User: The target is a bacterial DUF1428 domain-containing protein. What site does this 64-residue minibinder face?

Target sequence: MAKYVDGFVLVVPNDKTEEYKKMAELGRDTWMKHGALEYYETRGDDLVPQDMGGVSARSFTEMAGATAEDNVWFSFIFFQSKEHRDAVNAKVMEEMNQQMAEQEGMPMPFDMKKMAYGGFQVEVDG

Starting binder: MERRRKAREELRAILREAKEKYGPGSISARFVHDAIEELQEKYGLSDPDDASDLVNVYHEFKRQ

In silico complex, binder last:
């Protein structure tokens, strides 16, 4: 049974970095409490692609629609399997829905319209 | 229950032995994933909550 990964790409305004980190720590605690294997929030640092034989890759900055006023975060969560991930995420979503009801009207410290997320089956690991 | 308890006890032993032999830095997510997968198969623990139960053993181990 292969590992499974959820991936997130987020655009966070530079002046909201610390606010986002605090939200990310809460997210970490919630996912880990419900059984996620590992949880990582990573902030963009070196996002200019190298020239690869005359063909340039698209950057995360370009793909995410980030500007000079914000940064890209690449975050991911490891699970034992897809089935495990589905079960953990269901519990996390139930808890987060309750928390959102208690936080009515608070703006998110990232651009929800630019957020991407999805599940990835691990095919090769090291 | 008995199967879960045995799997938890065995995982604790595996983690303790790895830490003693190779140091705490030797315990990677891959190592833990493989150990949990093997124990789930050995004890017939195919429910996703069984995986979470064993992952919690790893998290408790990390906090010690």
């Amino acid at each position: 049974m292969a590992k499974y990964v959820d991936g997130f790409v987020l655009v966070v305004p530079n002046d909201k970095t610390e606010e986002y980190k605090k939200m990310a720590e809460l997210g970490r605690d919630t996912w880990m409490k419900h059984g996620a294997l590992e949880y990582y929030e990573t902030r963009g640092d070196d996002l200019v692609p190298q020239d690869m034989g005359g063909v340039s890759a698209r950057s995360f900055t370009e793909m995410a629609g980030a500007t000079a006023e914000d940064n890209v975060w690449f975050s991911f969560i490891f699970f034992q399997s897809k089935e495990h991930r589905d079960a953990v995420n269901a519990k996390v979503m139930e808890e987060m829905n309750q928390q959102m009801a208690e936080q009515e009207g608070m703006p998110m410290p990232f651009d929800m319209k630019k957020m991407a997320y999805g599940g990835f089956q691990v095919e090769v690991d090291g | 229950m008995e199967r879960r308890r045995k799997a938890r006890e065995e995982l604790r032993a595996i983690l303790r032995e790895a830490k003693e032999k190779y140091g705490p830095g030797s315990i990677s997510a891959r190592f833990v994933h493989d150990a949990i997968e093997e124990l789930q198969e050995k004890y017939g623990l195919s429910d996703p909550d069984d995986a979470s139960d064993l992952v919690n053993v790893y998290h408790e181990f990390k906090r010690q």

Advisor: The site includes the target's two chain ends, its Met32 to Glu38 stretch, and its surface from Phe78 to Lys91. The binder faces it with helices 2 and 3. All structures and binding outcomes here are computed predictions, not measurements.

User: The first round puts lysine in place of the binder's Glu37 and glutamate in place of Ala51. What happens?

Advisor: Glu37 hydrogen-bonds to the backbone of target Met1, and Ala51 rests against target Gln80 and His84. Predicted affinity is lower, so the start remains the working design. No reliable pose emerges, but glutamate may crowd alanine's space.

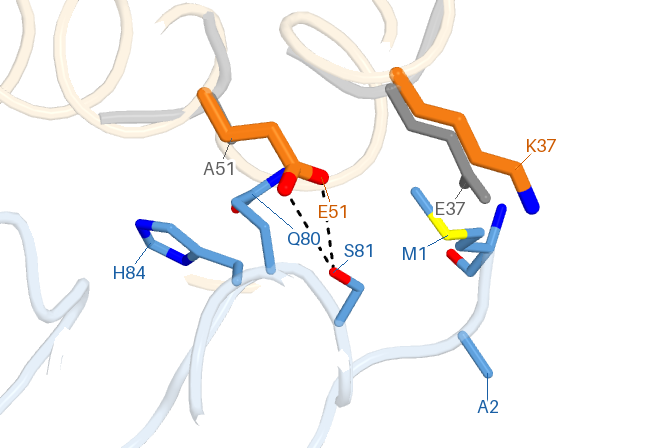
Glutamate in place of Ala51 and lysine in place of Glu37, with old side chains gray, new ones orange, and target residues, including Met1, Gln80 and His84, blue. In every panel, a dashed line is a polar contact in that particular model; the text follows the consensus of the predictions, so the two can differ.

User: What about asparagine in place of His33 and serine in place of Pro48?

Advisor: His33, on helix 2, touches target Lys3 and hydrogen-bonds with target Gln80; Pro48, on helix 3, meets target Glu83 and Ala87. The pair is predicted to impair binding. The binder's placement is uncertain, perhaps because both helices lose support.

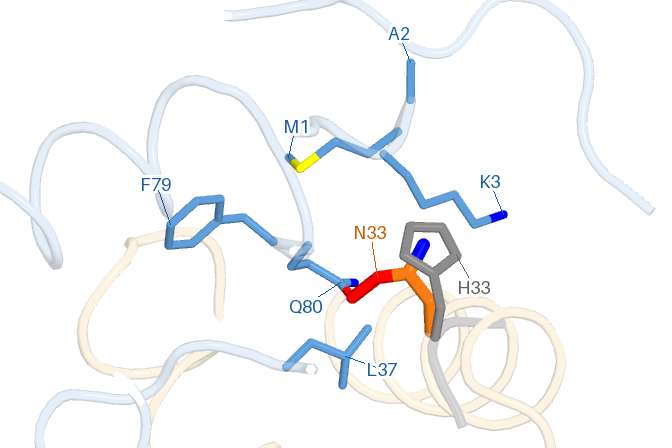
Asparagine in place of His33, near target Lys3 and Gln80.

User: And glutamate in place of Ala51, with valine in place of His59?

Advisor: Ala51 sits against target Gln80 and His84, while His59 contacts target Met32 and Leu37 and bonds to the target's Ala36 backbone. Predicted affinity is lower, with no dependable pose. Valine's side chain cannot hydrogen-bond, though glutamate is again a suspect.

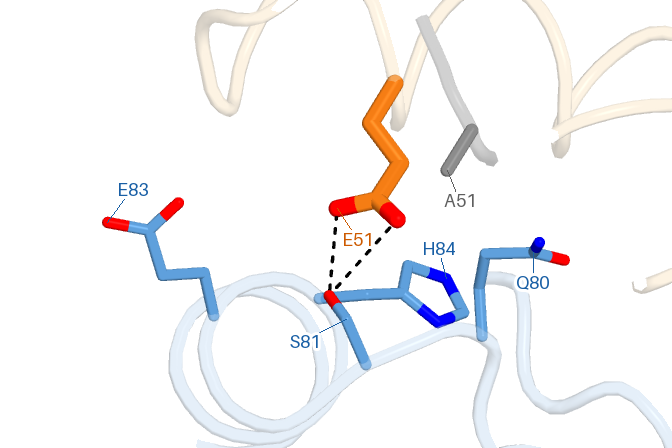
Glutamate in place of Ala51, near target Gln80 and His84.

User: Glutamine in place of Ile36 and tryptophan in place of His59?

Advisor: Ile36 leans on target Gln80, and His59 on target Met32 and Leu37. These edits are predicted to impair binding. The geometry is unresolved, but tryptophan may be too bulky.

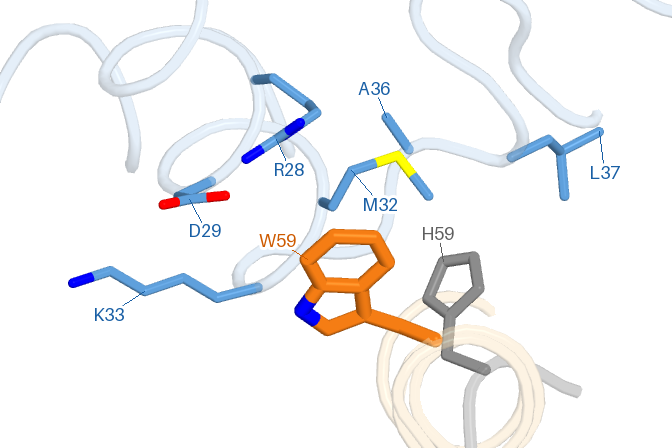
Tryptophan in place of His59, near target Met32, Ala36 and Leu37.

User: Lysine in place of Arg30 and isoleucine in place of Val55?

Advisor: Arg30 touches target Lys3 and bonds to the target's Gly126 backbone; Val55 meets target Leu37. Predicted affinity is much higher, and this becomes the working design. Lys30 forms a salt bridge with target Asp125, Ile55 covers target Gly35 as well as Leu37, and binder His33 gains a hydrogen bond to the target's Lys3 backbone. Charge pairing and fuller packing from isoleucine's extra carbon may both contribute.

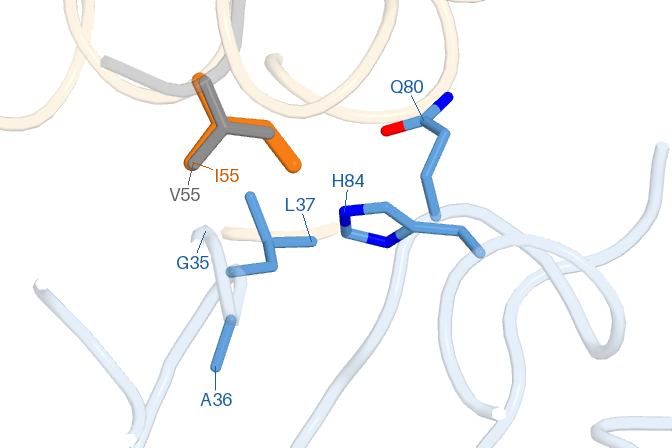
Isoleucine in place of Val55, near target Gly35 and Leu37.

User: How about asparagine in place of His33 and glutamine in place of Ser52?

Advisor: His33 now bonds to the target backbone at Met1, Lys3 and Gln80; Ser52 bonds to the target's His84 and His34 backbone. Predicted affinity is far lower. No pose is trustworthy, but these polar replacements may have the wrong reach for those bonds.

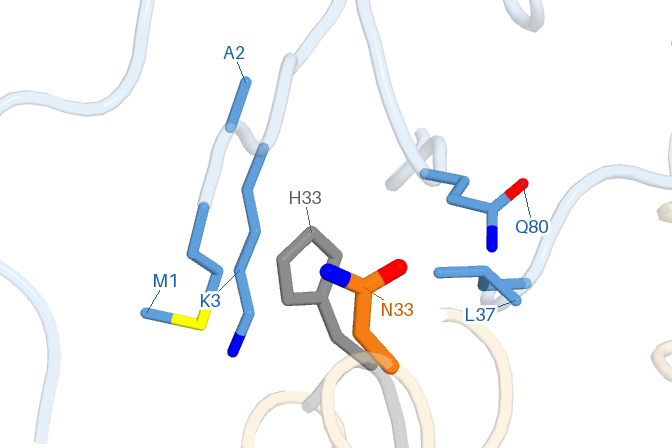
Asparagine in place of His33, near target Met1, Lys3 and Gln80.

User: Histidine in place of Lys30 and tyrosine in place of Ser52?

Advisor: Lys30 pairs with target Asp125, and Ser52 links target His34 and His84. This round is predicted to impair binding severely. Placement is unclear; mostly neutral histidine probably weakens the salt bridge, and tyrosine may not fit.

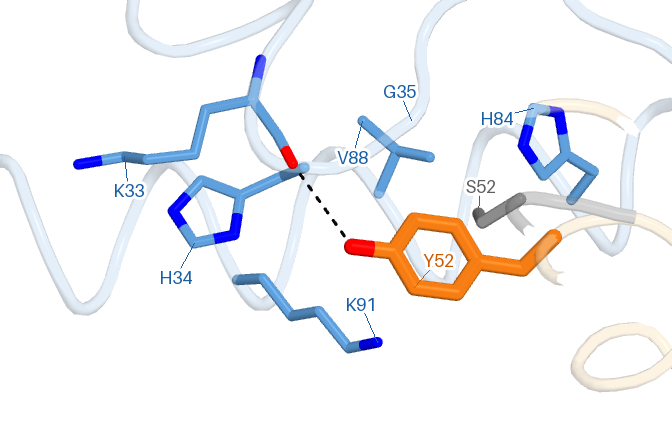
Tyrosine in place of Ser52, near target His34 and His84.

User: Tyrosine in place of both Ser28 and Lys62?

Advisor: Ser28, in a loop, grazes target Gly126, while Lys62 forms a salt bridge with target Glu38. Predicted affinity is much lower, without a settled pose. The lost charge or the added bulk could be responsible.

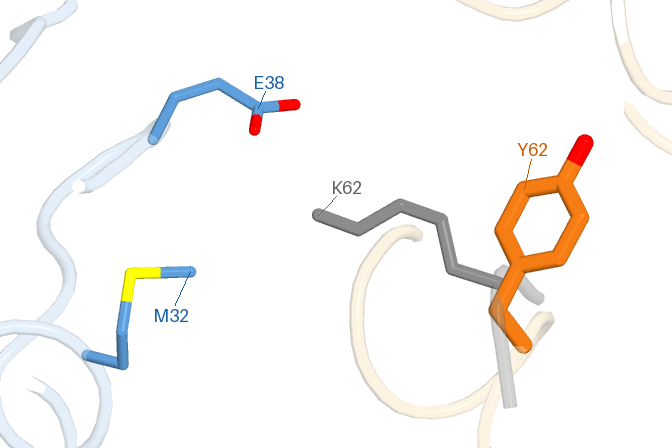
Tyrosine in place of Lys62, near target Met32 and Glu38.

User: What do leucine in place of His33 and alanine in place of Ser52 do?

Advisor: His33 bonds to target Met1, Lys3 and Gln80, and Ser52 to target His34 and His84. The edits are predicted to impair binding greatly. No convincing arrangement appears, plausibly because neither new side chain can hydrogen-bond.

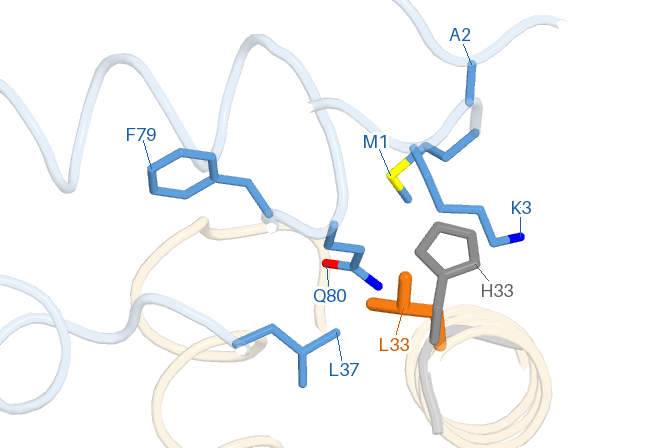
Leucine in place of His33, near target Met1, Lys3 and Gln80.

User: Tryptophan in place of Glu41 and methionine in place of His59?

Advisor: Glu41 has no lasting target contact, whereas His59 bonds to the target's Ala36 backbone. Predicted affinity is far lower, and the pose is uncertain. Losing histidine's bond may matter, though tryptophan could share the blame.

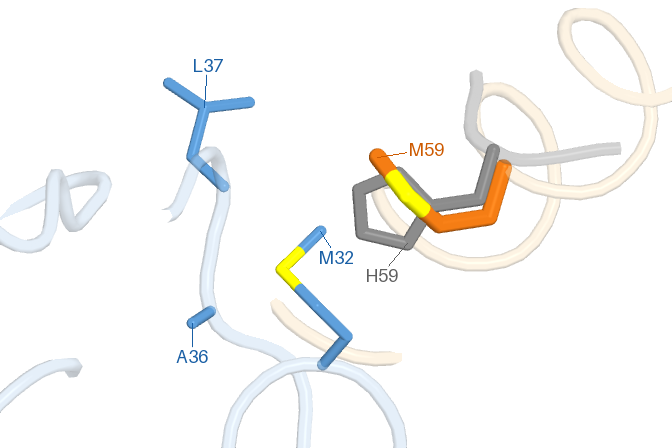
Methionine in place of His59, near target Met32, Ala36 and Leu37.

User: Arginine in place of Glu37 and isoleucine in place of Asp49?

Advisor: Glu37 lies against target Met1, and Asp49 forms a salt bridge with target Lys91. The combination is predicted to impair binding sharply. Arg37 only brushes target Met1 and Gln80, and Ile49 meets target Ala87. Binder Ala29 loses contact with target Phe78, as does binder Pro48 with target Ala87. Removing the salt bridge and adding positive charge near the target's amino terminus may loosen both helices.

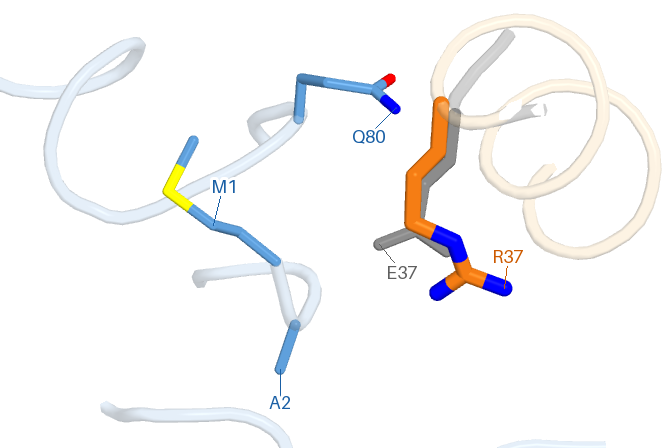
Arginine in place of Glu37, near target Met1 and Gln80.

User: Lysine in place of Ser52 and leucine in place of Ile55?

Advisor: Ser52 bonds to target His34 and His84, and Ile55 covers target Gly35 and Leu37. Predicted affinity is much lower. No clear pose results; lysine may be too long, and leucine's different branching may fit poorly.

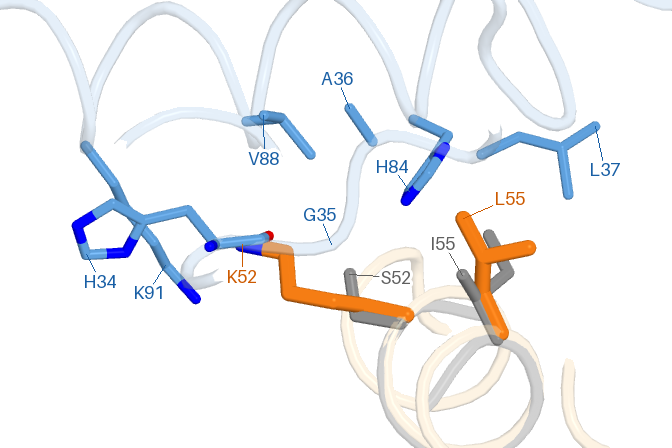
Leucine in place of Ile55 and lysine in place of Ser52, overlaid on the earlier design's pose near target Gly35, Leu37 and His84.

User: Arginine in place of His33 and phenylalanine in place of Glu37?

Advisor: Both original residues contact target Met1, and His33 also bonds to target Lys3 and Gln80. This pair is predicted to impair binding heavily. The new contacts are unknown, but larger side chains may disrupt that close network.

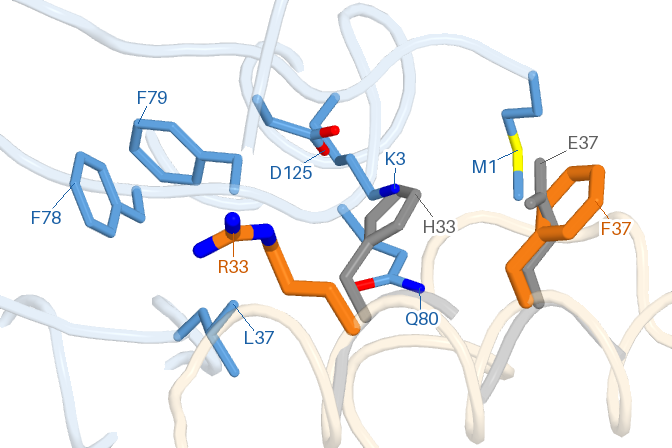
Arginine in place of His33 and phenylalanine in place of Glu37, near target Met1, Lys3 and Gln80.

User: Threonine in place of Ser52 and histidine in place of Asn56?

Advisor: Ser52 links target His34 and His84, while Asn56 has no consistent target partner. The edits are predicted to improve binding, and both join the working design. Thr52 gives up the bond to target His34, keeps the one to His84 and touches target Gly35. His56 hydrogen-bonds to the target's Lys33 backbone. Threonine probably fits because it stays small and keeps a hydroxyl, though either edit could supply the gain.

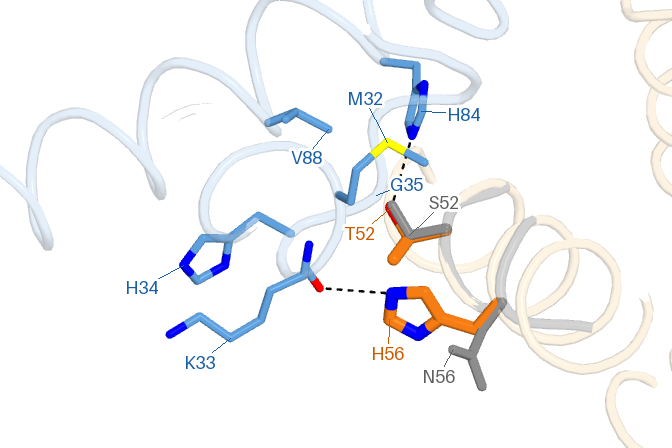
Threonine in place of Ser52 and histidine in place of Asn56, near target Lys33, Gly35 and His84.

User: Glutamine in place of Glu37 and lysine in place of Arg63?

Advisor: Glu37 now only skims target Met1, Ala2 and Gln80, and Arg63 makes no stable target contact. Predicted affinity is about the same, so neither edit is kept. Gln37 bonds to the target's Met1 backbone, while Lys63 finds no partner, suggesting that position 37 can do without a negative charge.

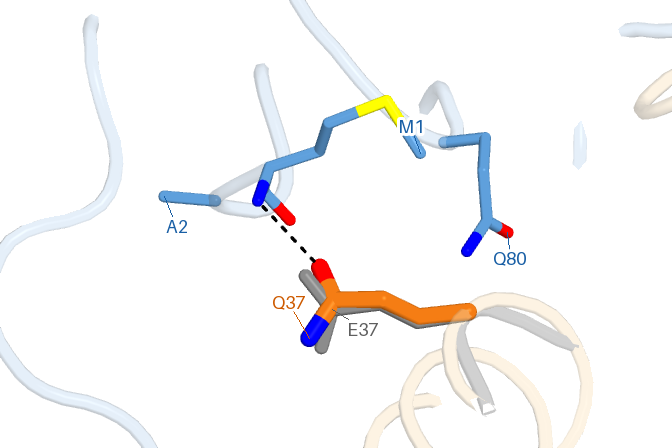
Glutamine in place of Glu37, near target Met1, Ala2 and Gln80.

User: Serine in place of the binder's own Met1 and methionine in place of Gln40?

Advisor: Binder Met1 has no persistent target contact, and Gln40 just grazes target Gln80. Predicted affinity is higher, so both edits enter the working design. Neither new residue steadily touches the target, although binder Glu37 gains a hydrogen bond to target Gln80. The edited residues' contacts do not explain the gain.

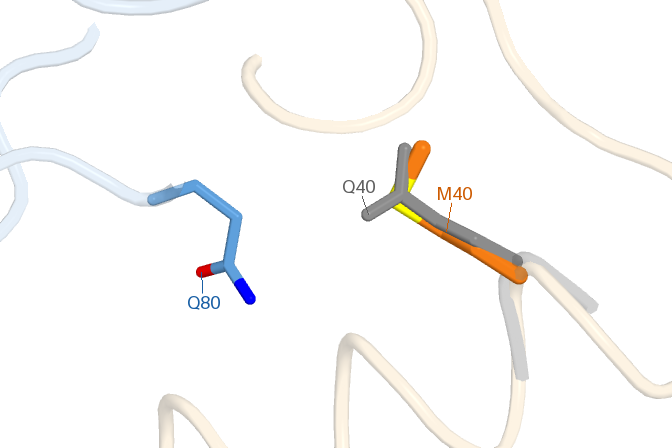
Methionine in place of Gln40, near target Gln80.

User: Which design comes out best overall?

Advisor: The working design carrying Ser1, Lys30, Met40, Thr52, Ile55 and His56. Its predicted affinity is much higher than the start's, and its interface is modelled with confidence.

Final binder: SERRRKAREELRAILREAKEKYGPGSISAKFVHDAIEELMEKYGLSDPDDATDLIHVYHEFKRQ

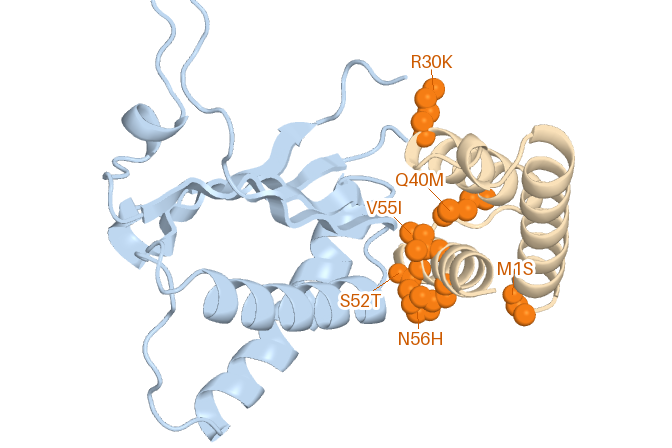
The whole final complex, with the target pale blue, the binder pale orange, and side chains that differ from the start as orange spheres.

User: What does this target want from a binder?

Advisor: Edits come in pairs here, so preferences at single positions are inferences. On binder helix 2, the predictions favor lysine at 30 to pair with target Asp125, histidine at 33 to bond with the target backbone, and glutamate or glutamine at 37. Binder Ala29 and Ile36 supply nonpolar packing against target Phe78 and Gln80, respectively.

On helix 3, they favor keeping compact Pro48 and Ala51 beside target His84, with a small hydroxyl side chain at 52 to bond to it. Isoleucine at 55 covers target Gly35 and Leu37, and histidines at 56 and 59 reach the target backbone. Binder Asp49 and Lys62 complement the charges of target Lys91 and Glu38. Binder Tyr58, never edited, touches target Leu37 and bonds to target Glu38.

The predictions disfavor designs that replace binder His33 or His59, remove salt bridges, put glutamate at 51, put positive or aromatic residues at 37, or give position 52 a large side chain or one without a hydroxyl.